Designing a minibinder against Butyricicoccus NAD(P)H-hydrate epimerase

The target is NAD(P)H-hydrate epimerase from Butyricicoccus, possibly a single domain of it: MTVTAAEMKEIERKAAEGGLSYEQMMENAGRAVADFVQEKQPVLRTAAIFVGKGNNGGDGLVAARYLRERGVRAAVILVEGEPKSEQARANFAKLDEKTPIWPIEELQMDQINWIFDADAAIDAVYGTGFHGELSDVARAATTMLCRSFGMVFAIDLPSGVNADTGELAVGAAMADHTIALHAEKPAHSLAKANCGLTHVADIGIK

The starting design is a minibinder: MSLRMELLFLLFDVYFMEKDVKAVEAGKIPVEAILEDFEELFEQYEELAKEIPPSHPNMKDAKKAVFELRDRVEEEKKK

Computed backbone of the complex, before any changes:
């Protein structure tokens, strides 16, 4: 089953009308991401999660919370400042007080070293809604993702990839694994080099 | 691109040059393989040093790292 960005948005809206809240969909998504990352990196001790301001970032924040509850040293890199969407802000507030939260523009050398050396790097910057060009801060994030020594995971889509066409912005991320939420989008086939191996995560939508 | 972002990218390049210099020191690649990239890194640092105060914490770290890398590269060239 393959769905466009617009179809996915409508599927989520209908799920919310049917009683599966956006909050619960994000909780399910982030848990599934954490589960899959730990499955693919069984010696996972450290994870760097790059968080955008929207719902893709919210999924990443939930994943960070689950990983930390399970003893993984997960750090959150804020790519576009603090989360802006309702669900992303709520999940940002749920992070435990010891969670490292690093604005990307303020990274220091020891933090940069830690991020490059992390066992997993998780792209939670942009997903299905991305179009146009990557900003300078987004390109810094995708550069770190592409050059990470650990295993690279993209939530829904690698940042900079258009969900419907597979078109790549300059500096689009490349992932070892992409965790498509609910269904594949056309880009998972059309931009296979960037998406890597695609896994479809169940987020509770029937 | 802002000076803050240019400094961030310099620090990325410092990280990878450190890995390259370690590979040279371990005998895995010849020092000649990294000289052009190191020269570009050093020039990148020098340009930023004209614009960013030396008291800036990331400039302090960059300066220390870049000059230590230079010393290590020069030592390898002697071999």
């Amino acid at each position: 089953m393959t769905v466009t960005a617009a179809e996915m948005k409508e599927i989520e809206r209908k799920a919310a009308e049917g009683g599966l809240s956006y909050e619960q969909m994000m909780e399910n998504a982030g848990r599934a991401v954490a589960d899959f990352v730990q499955e693919k990196q069984p010696v996972l001790r450290t994870a760097a999660i790059f968080v955008g301001k929207g719902n893709n970032g919210g999924d990443g924040l939930v994943a960070a919370r689950y990983l930390r509850e399970r003893g993984v040293r997960a750090a959150v890199i804020l790519v576009e400042g603090e989360p802006k969407s309702e669900q992303a802000r709520a999940n940002f507030a749920k992070l435990d007080e010891k969670t490292p939260i690093w604005p990307i523009e303020e990274l220091q050398m020891d933090q940069i070293n830690w991020i490059f050396d992390a066992d997993a790097a998780i792209d939670a910057v942009y997903g299905t809604g991305f179009h146009g060009e990557l900003s300078d801060v987004a390109r810094a994030a995708t550069t770190m993702l592409c050059r990470s020594f650990g295993m690279v995971f993209a939530i829904d889509l690698p940042s900079g990839v258009n969900a419907d066409t597979g078109e790549l912005a300059v500096g689009a991320a490349m992932a070892d694994h992409t965790i498509a939420l609910h269904a594949e989008k056309p880009a998972h086939s059309l931009a296979k080099a960037n998406c890597g191996l695609t896994h479809v995560a169940d987020i509770g939508i029937k | 691109m802002s000076l803050r972002m240019e400094l961030l990218f310099l620090l990325f390049d410092v990280y990878f040059m450190e890995k390259d210099v370690k590979a040279v020191e371990a005998g895995k690649i010849p020092v000649e393989a990294i000289l052009e990239d190191f020269e570009e890194l050093f020039e990148q640092y020098e340009e930023l040093a004209k614009e960013i105060p030396p008291s800036h914490p990331n400039m302090k770290d960059a300066k220390k790292a870049v000059f230590e890398l230079r010393d290590r590269v020069e030592e390898e060239k002697k071999k």

All structures and outcomes here come from computation, and none reflects a measured affinity.

Problem: What does M5→L, in the binder's first helix, do to the starting design?

Solution: It is predicted to strengthen binding. L5 keeps methionine's packing on target D136 and V137 and adds E105. Binder R4 stops packing on E105, while binder M1 gains a backbone hydrogen bond to D136. The branched, less flexible leucine may fit this spot more snugly. This becomes the working design.

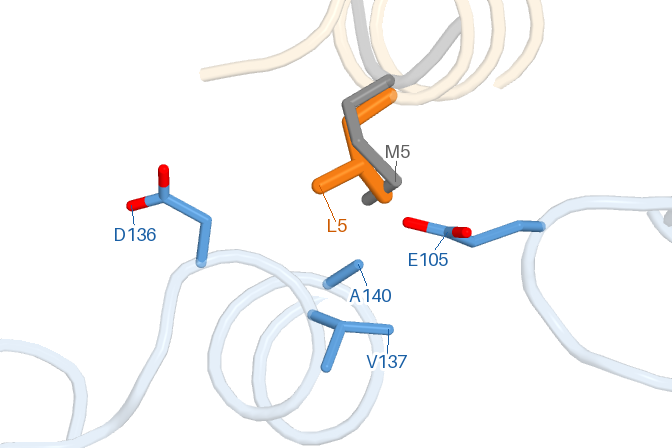
M5→L beside target E105, D136, V137 and A140, with the old side chain gray, the new one orange and target residues blue. Each close-up shows one of several predicted models, with close polar atoms joined by dashes; only those that persist from model to model count as bonds in the text.

Problem: How does P57→I, in the binder's third helix, fare?

Solution: Predicted affinity is about the same. Proline has no steady target contact and isoleucine only grazes target Q108, so the added hydrophobic surface probably finds little to cover. P57 stays.

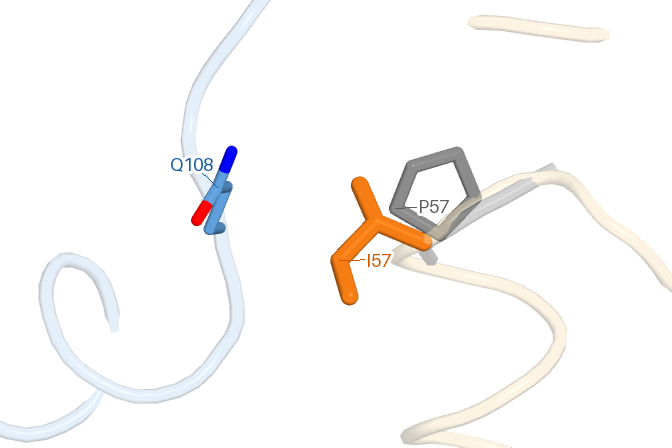
P57→I near target Q108.

Problem: What follows from D61→Q, further along that helix?

Solution: The design is predicted to bind more weakly. D61 packs against target M109, whereas Q61 hydrogen-bonds to its backbone. Binder V14 gains packing on M109 and binder A65 loses it. The new bond may not repay the altered packing, and D61 stays.

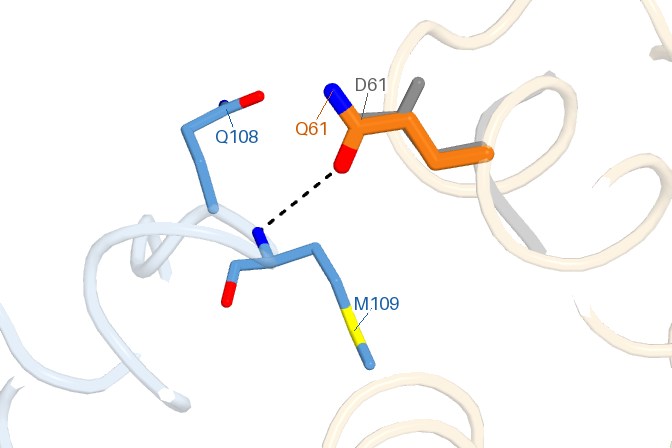
D61→Q with target Q108 and M109.

Problem: What is the effect of L11→M in the binder's first helix?

Solution: A predicted loss. Leucine rests on target I112, and the longer methionine also reaches Q108 and M109. Around target M109, binder V14 gains packing, D61 gains a backbone hydrogen bond and A65 loses contact. This resembles the rearrangement with D61→Q, hinting that it is unfavorable. The substitution is set aside.

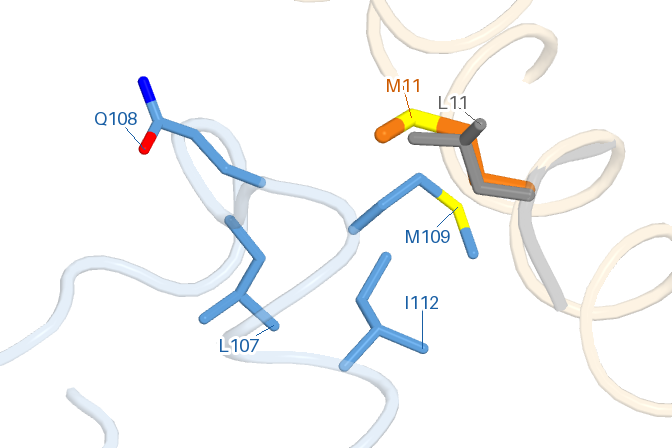
L11→M among target L107, Q108, M109 and I112.

Problem: How does the charge reversal K64→E, in the binder's third helix, turn out?

Solution: Predicted affinity decreases. Neither side chain steadily touches the target, but binder D61 stops packing on target M109. A new negative charge about a turn from D61 might disturb it, though the contacts do not establish a cause. K64 stays.

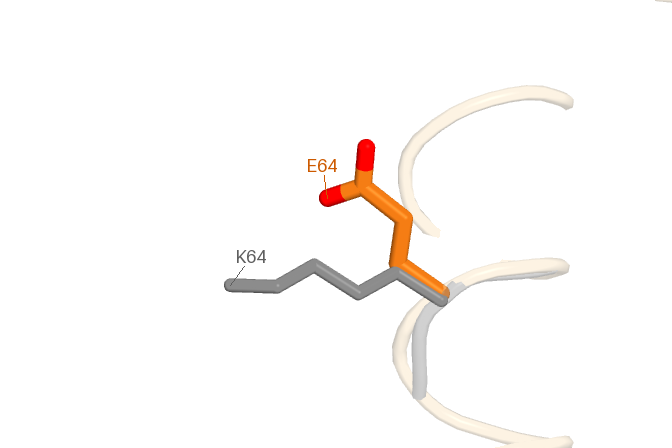
K64→E, with no target residue close enough to draw.

Problem: What does an aromatic ring do in the binder's first helix, with L11→F?

Solution: It is predicted to weaken binding greatly. F11 keeps target I112 and adds M109, while binder N58 trades its hydrogen bond to the target's L107 backbone for one to Q108. The rigid ring may sit awkwardly here and displace its neighbors. It is not kept.

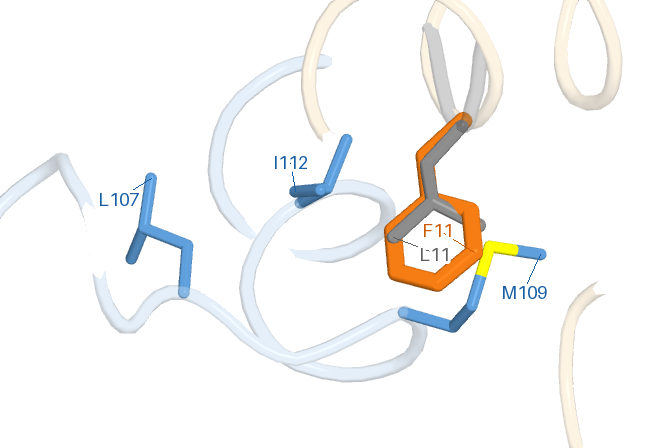
L11→F with target L107, M109 and I112.

Problem: What happens with L5→F + L11→F + Y15→P + D61→H, spanning the binder's first and third helices?

Solution: This is expected to be a far weaker binder, and no reliable complex emerges. Y15 ordinarily packs on target N113, F116, D117 and F149 and hydrogen-bonds to D117. Proline removes that ring and tends to break helices, and F11 already fares poorly alone. The blame cannot be apportioned, and all four are dropped.

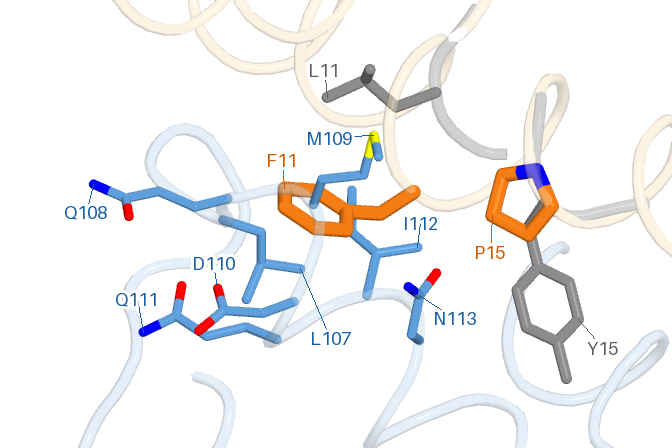
Y15→P and L11→F laid onto the earlier design's pose, beside target residues L107 through N113.

Problem: How does a smaller side chain on the binder's first helix fare, with L11→V?

Solution: The result is a large predicted loss. V11 keeps target I112 and adds M109, while binder Y15 loses packing on target D117. Valine's branch near the backbone suits helices poorly, which may contribute. With methionine and phenylalanine also losing, shape seems to matter here beyond size alone. L11 stays.

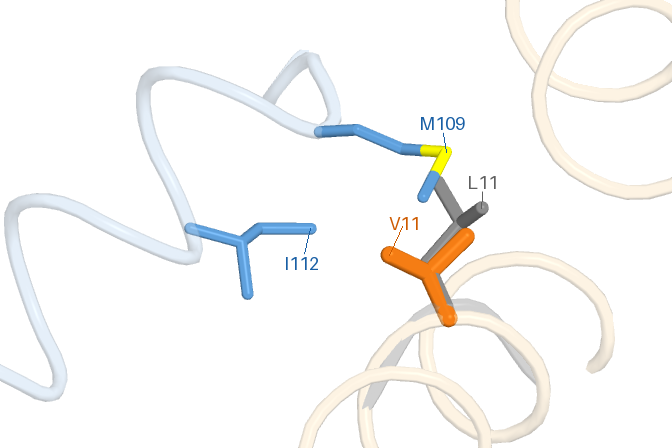
L11→V against target M109 and I112.

Problem: What comes of M1→H + L8→M + F16→D + D61→F in the binder?

Solution: Predicted affinity falls steeply, leaving no dependable pose. In the working design, M1 at the chain's start touches target D136, and D61 touches M109. On the first helix, L8 packs on target I104, L107 and I112, and F16 on F116, R147 and F149. Swapping that ring for a small charged group is a plausible culprit, but it is not tested alone. None is kept.

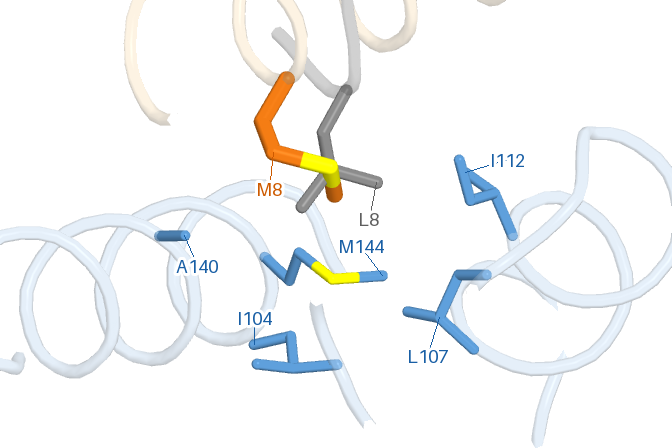
L8→M among target I104, L107, I112, A140 and M144.

Problem: What is the result of R4→K + F9→Y + L11→M + V14→I, all in the binder's first helix?

Solution: The design is predicted to bind more tightly. Y9 keeps phenylalanine's packing on target A140 and T143, and M11 adds M109 to the I112 contact. K4 only brushes target E105, whose backbone R4 hydrogen-bonded, and I14, like valine, barely reaches M109. Binder M1 lets go of target D136, and A65 of M109.

These contacts do not explain the gain. Since L11→M alone is a predicted loss, its companions must either outweigh it or change how it fits. No single substitution can take the credit, and all four enter the working design.

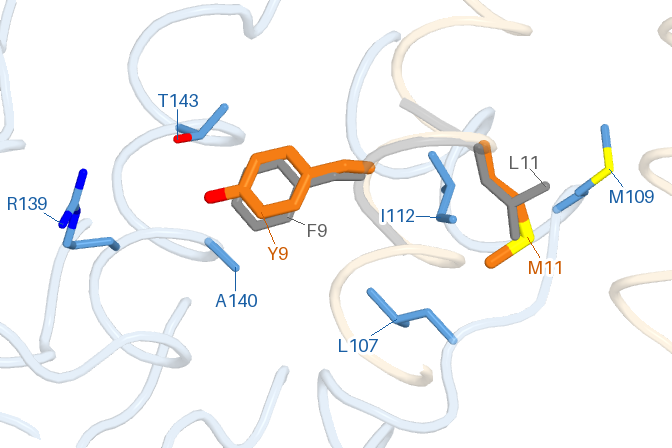
F9→Y and L11→M with target L107, M109, I112, R139, A140 and T143.

Problem: How does the binder respond to M11→N + F12→D + F16→D + D61→I?

Solution: A large predicted loss follows, with no trustworthy placement on the target. Three hydrophobic residues on the first helix turn polar, including F12, which packs on target I112, F116, T143 and M144. Burying aspartate on such a surface is costly, so the loss probably reflects damage to the hydrophobic center, though no substitution is isolated. The working design stands.

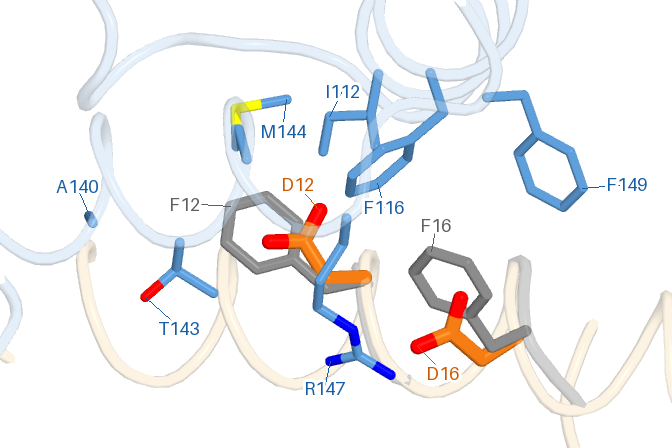
F12→D and F16→D laid onto the earlier design's pose, with target I112, F116, A140, T143, M144, R147 and F149.

Problem: What about K4→Y + L5→I + Y9→D + M11→V, along the binder's first helix?

Solution: This design is predicted to bind much more weakly. The pose shifts. Y4 hydrogen-bonds to the target's I104 backbone and packs on E105 and A140, while I5 leaves leucine's partners for R139 and A140. D9 gives up the ring's packing for a salt bridge with target R147, and V11 keeps M109 and I112.

The unchanged residues move too. Binder L8 trades target L107 for A140 and M144, and F12 trades I112 and T143 for R147. The new polar bonds apparently cannot make up for the displaced packing, and the set is dropped.

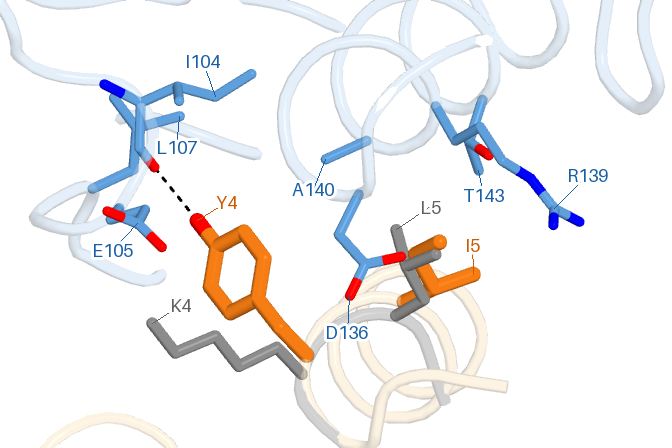
L5→I and K4→Y, with the old binder laid onto the new pose, near target I104, E105, L107, D136, R139, A140 and T143.

Problem: What does Y15→L do in the binder's first helix?

Solution: It is predicted to weaken binding. Leucine keeps target N113 and adds M109 and I112, but loses F116, F149 and D117, including the hydrogen bond. Binder I14 gains packing on M109 as D61 loses it. Tyrosine likely suits this site by offering a ring to the aromatic pair and a hydroxyl to the carboxylate. Y15 stays.

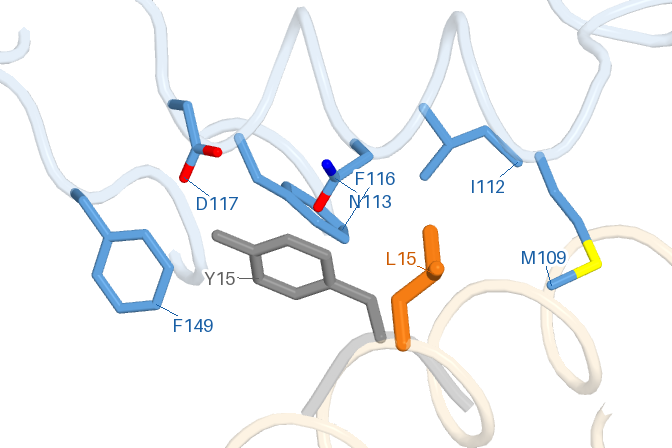
Y15→L with target M109, I112, N113, F116, D117 and F149.

Problem: What is the outcome of E68→D in the binder's third helix?

Solution: Predicted binding is essentially unchanged. The charge is preserved, and neither side chain has a lasting target contact. E68 stays.

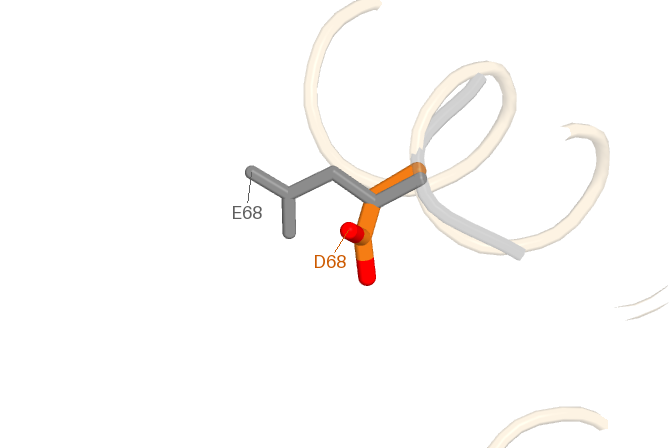
E68→D, with no target residue within drawing range.

Problem: How does P54→A, in a binder loop, affect the design?

Solution: Predicted affinity holds about level. Neither residue engages the target steadily, and any added loop flexibility seems to matter little. P54 stays.

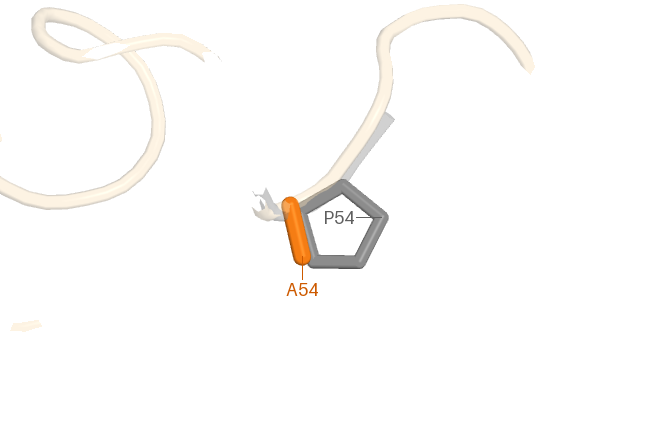
P54→A, with no target residue near enough to show.

Problem: What results from L8→F + D13→E + Y15→F + F16→Q in the binder's first helix?

Solution: Predicted affinity drops sharply, and the binder finds no convincing pose. The set enlarges the residue that packs on target L107 and I112 and lengthens the salt-bridge partner of R147. It also removes the hydroxyl that can bond to target D117 and a ring that packs on F116 and F149. Any of these could contribute, and none is kept.

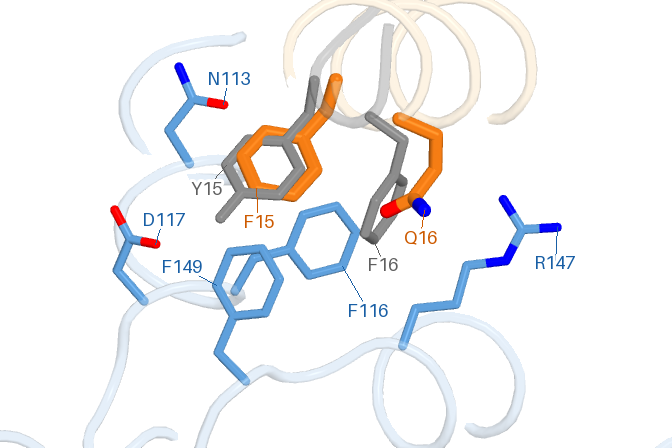
Y15→F and F16→Q beside target N113, F116, D117, R147 and F149.

Problem: What does E36→D do in the binder's second helix?

Solution: There is no appreciable predicted change. Neither acidic side chain makes steady contact with the target, and E36 stays.

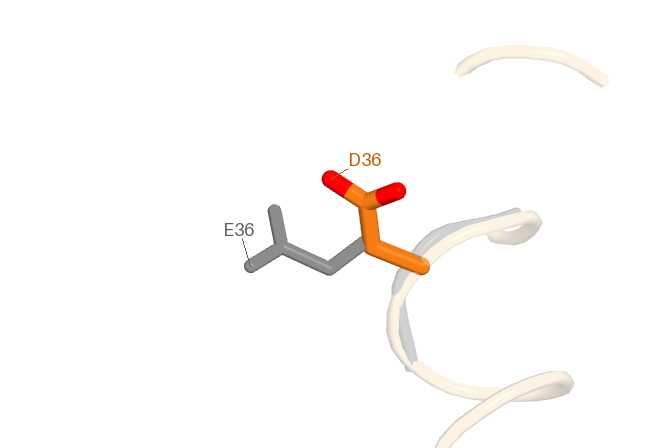
E36→D, with no target residue close enough to draw.

The best design overall carries R4→K + M5→L + F9→Y + L11→M + V14→I. It has a confidently modelled interface and is predicted to bind far more tightly than the start.

Its sequence is: MSLKLELLYLMFDIYFMEKDVKAVEAGKIPVEAILEDFEELFEQYEELAKEIPPSHPNMKDAKKAVFELRDRVEEEKKK

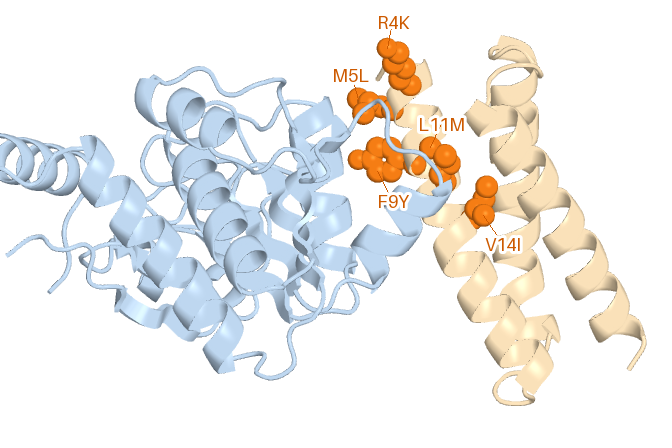
The whole final complex, with the target pale blue, the binder pale orange and side chains that differ from the start as orange spheres.

For this target, the predictions favor a helix with a largely hydrophobic, aromatic face. Binder L5 meets target E105, D136 and V137, L8 covers L107 and I112, and a ring at position 9 lies on A140 and T143. F12 spans target I112, F116, T143 and M144, while F16 and Y15 share F116 and F149. Single substitutions support leucine over methionine at position 5 and tyrosine over leucine at 15. The case for positions 8, 9, 12 and 16 rests on contacts and combined changes.

The favored design borders this packing with polar bonds, from binder D13 to target R147, Y15 to D117 and N58 to the L107 backbone. Binder D61 and K64 are best left alone, judging by the substitutions tried. Position 11, against target M109 and I112, favors leucine among single changes, with methionine succeeding only alongside K4, Y9 and I14.

The predictions argue against phenylalanine or valine at binder position 11, and against combinations that put proline in the binding helix or replace its rings with polar groups. Extra contacts do not guarantee a predicted gain, and the substitutions at binder positions 36, 54, 57 and 68, at or beyond the rim of the interface, make little difference.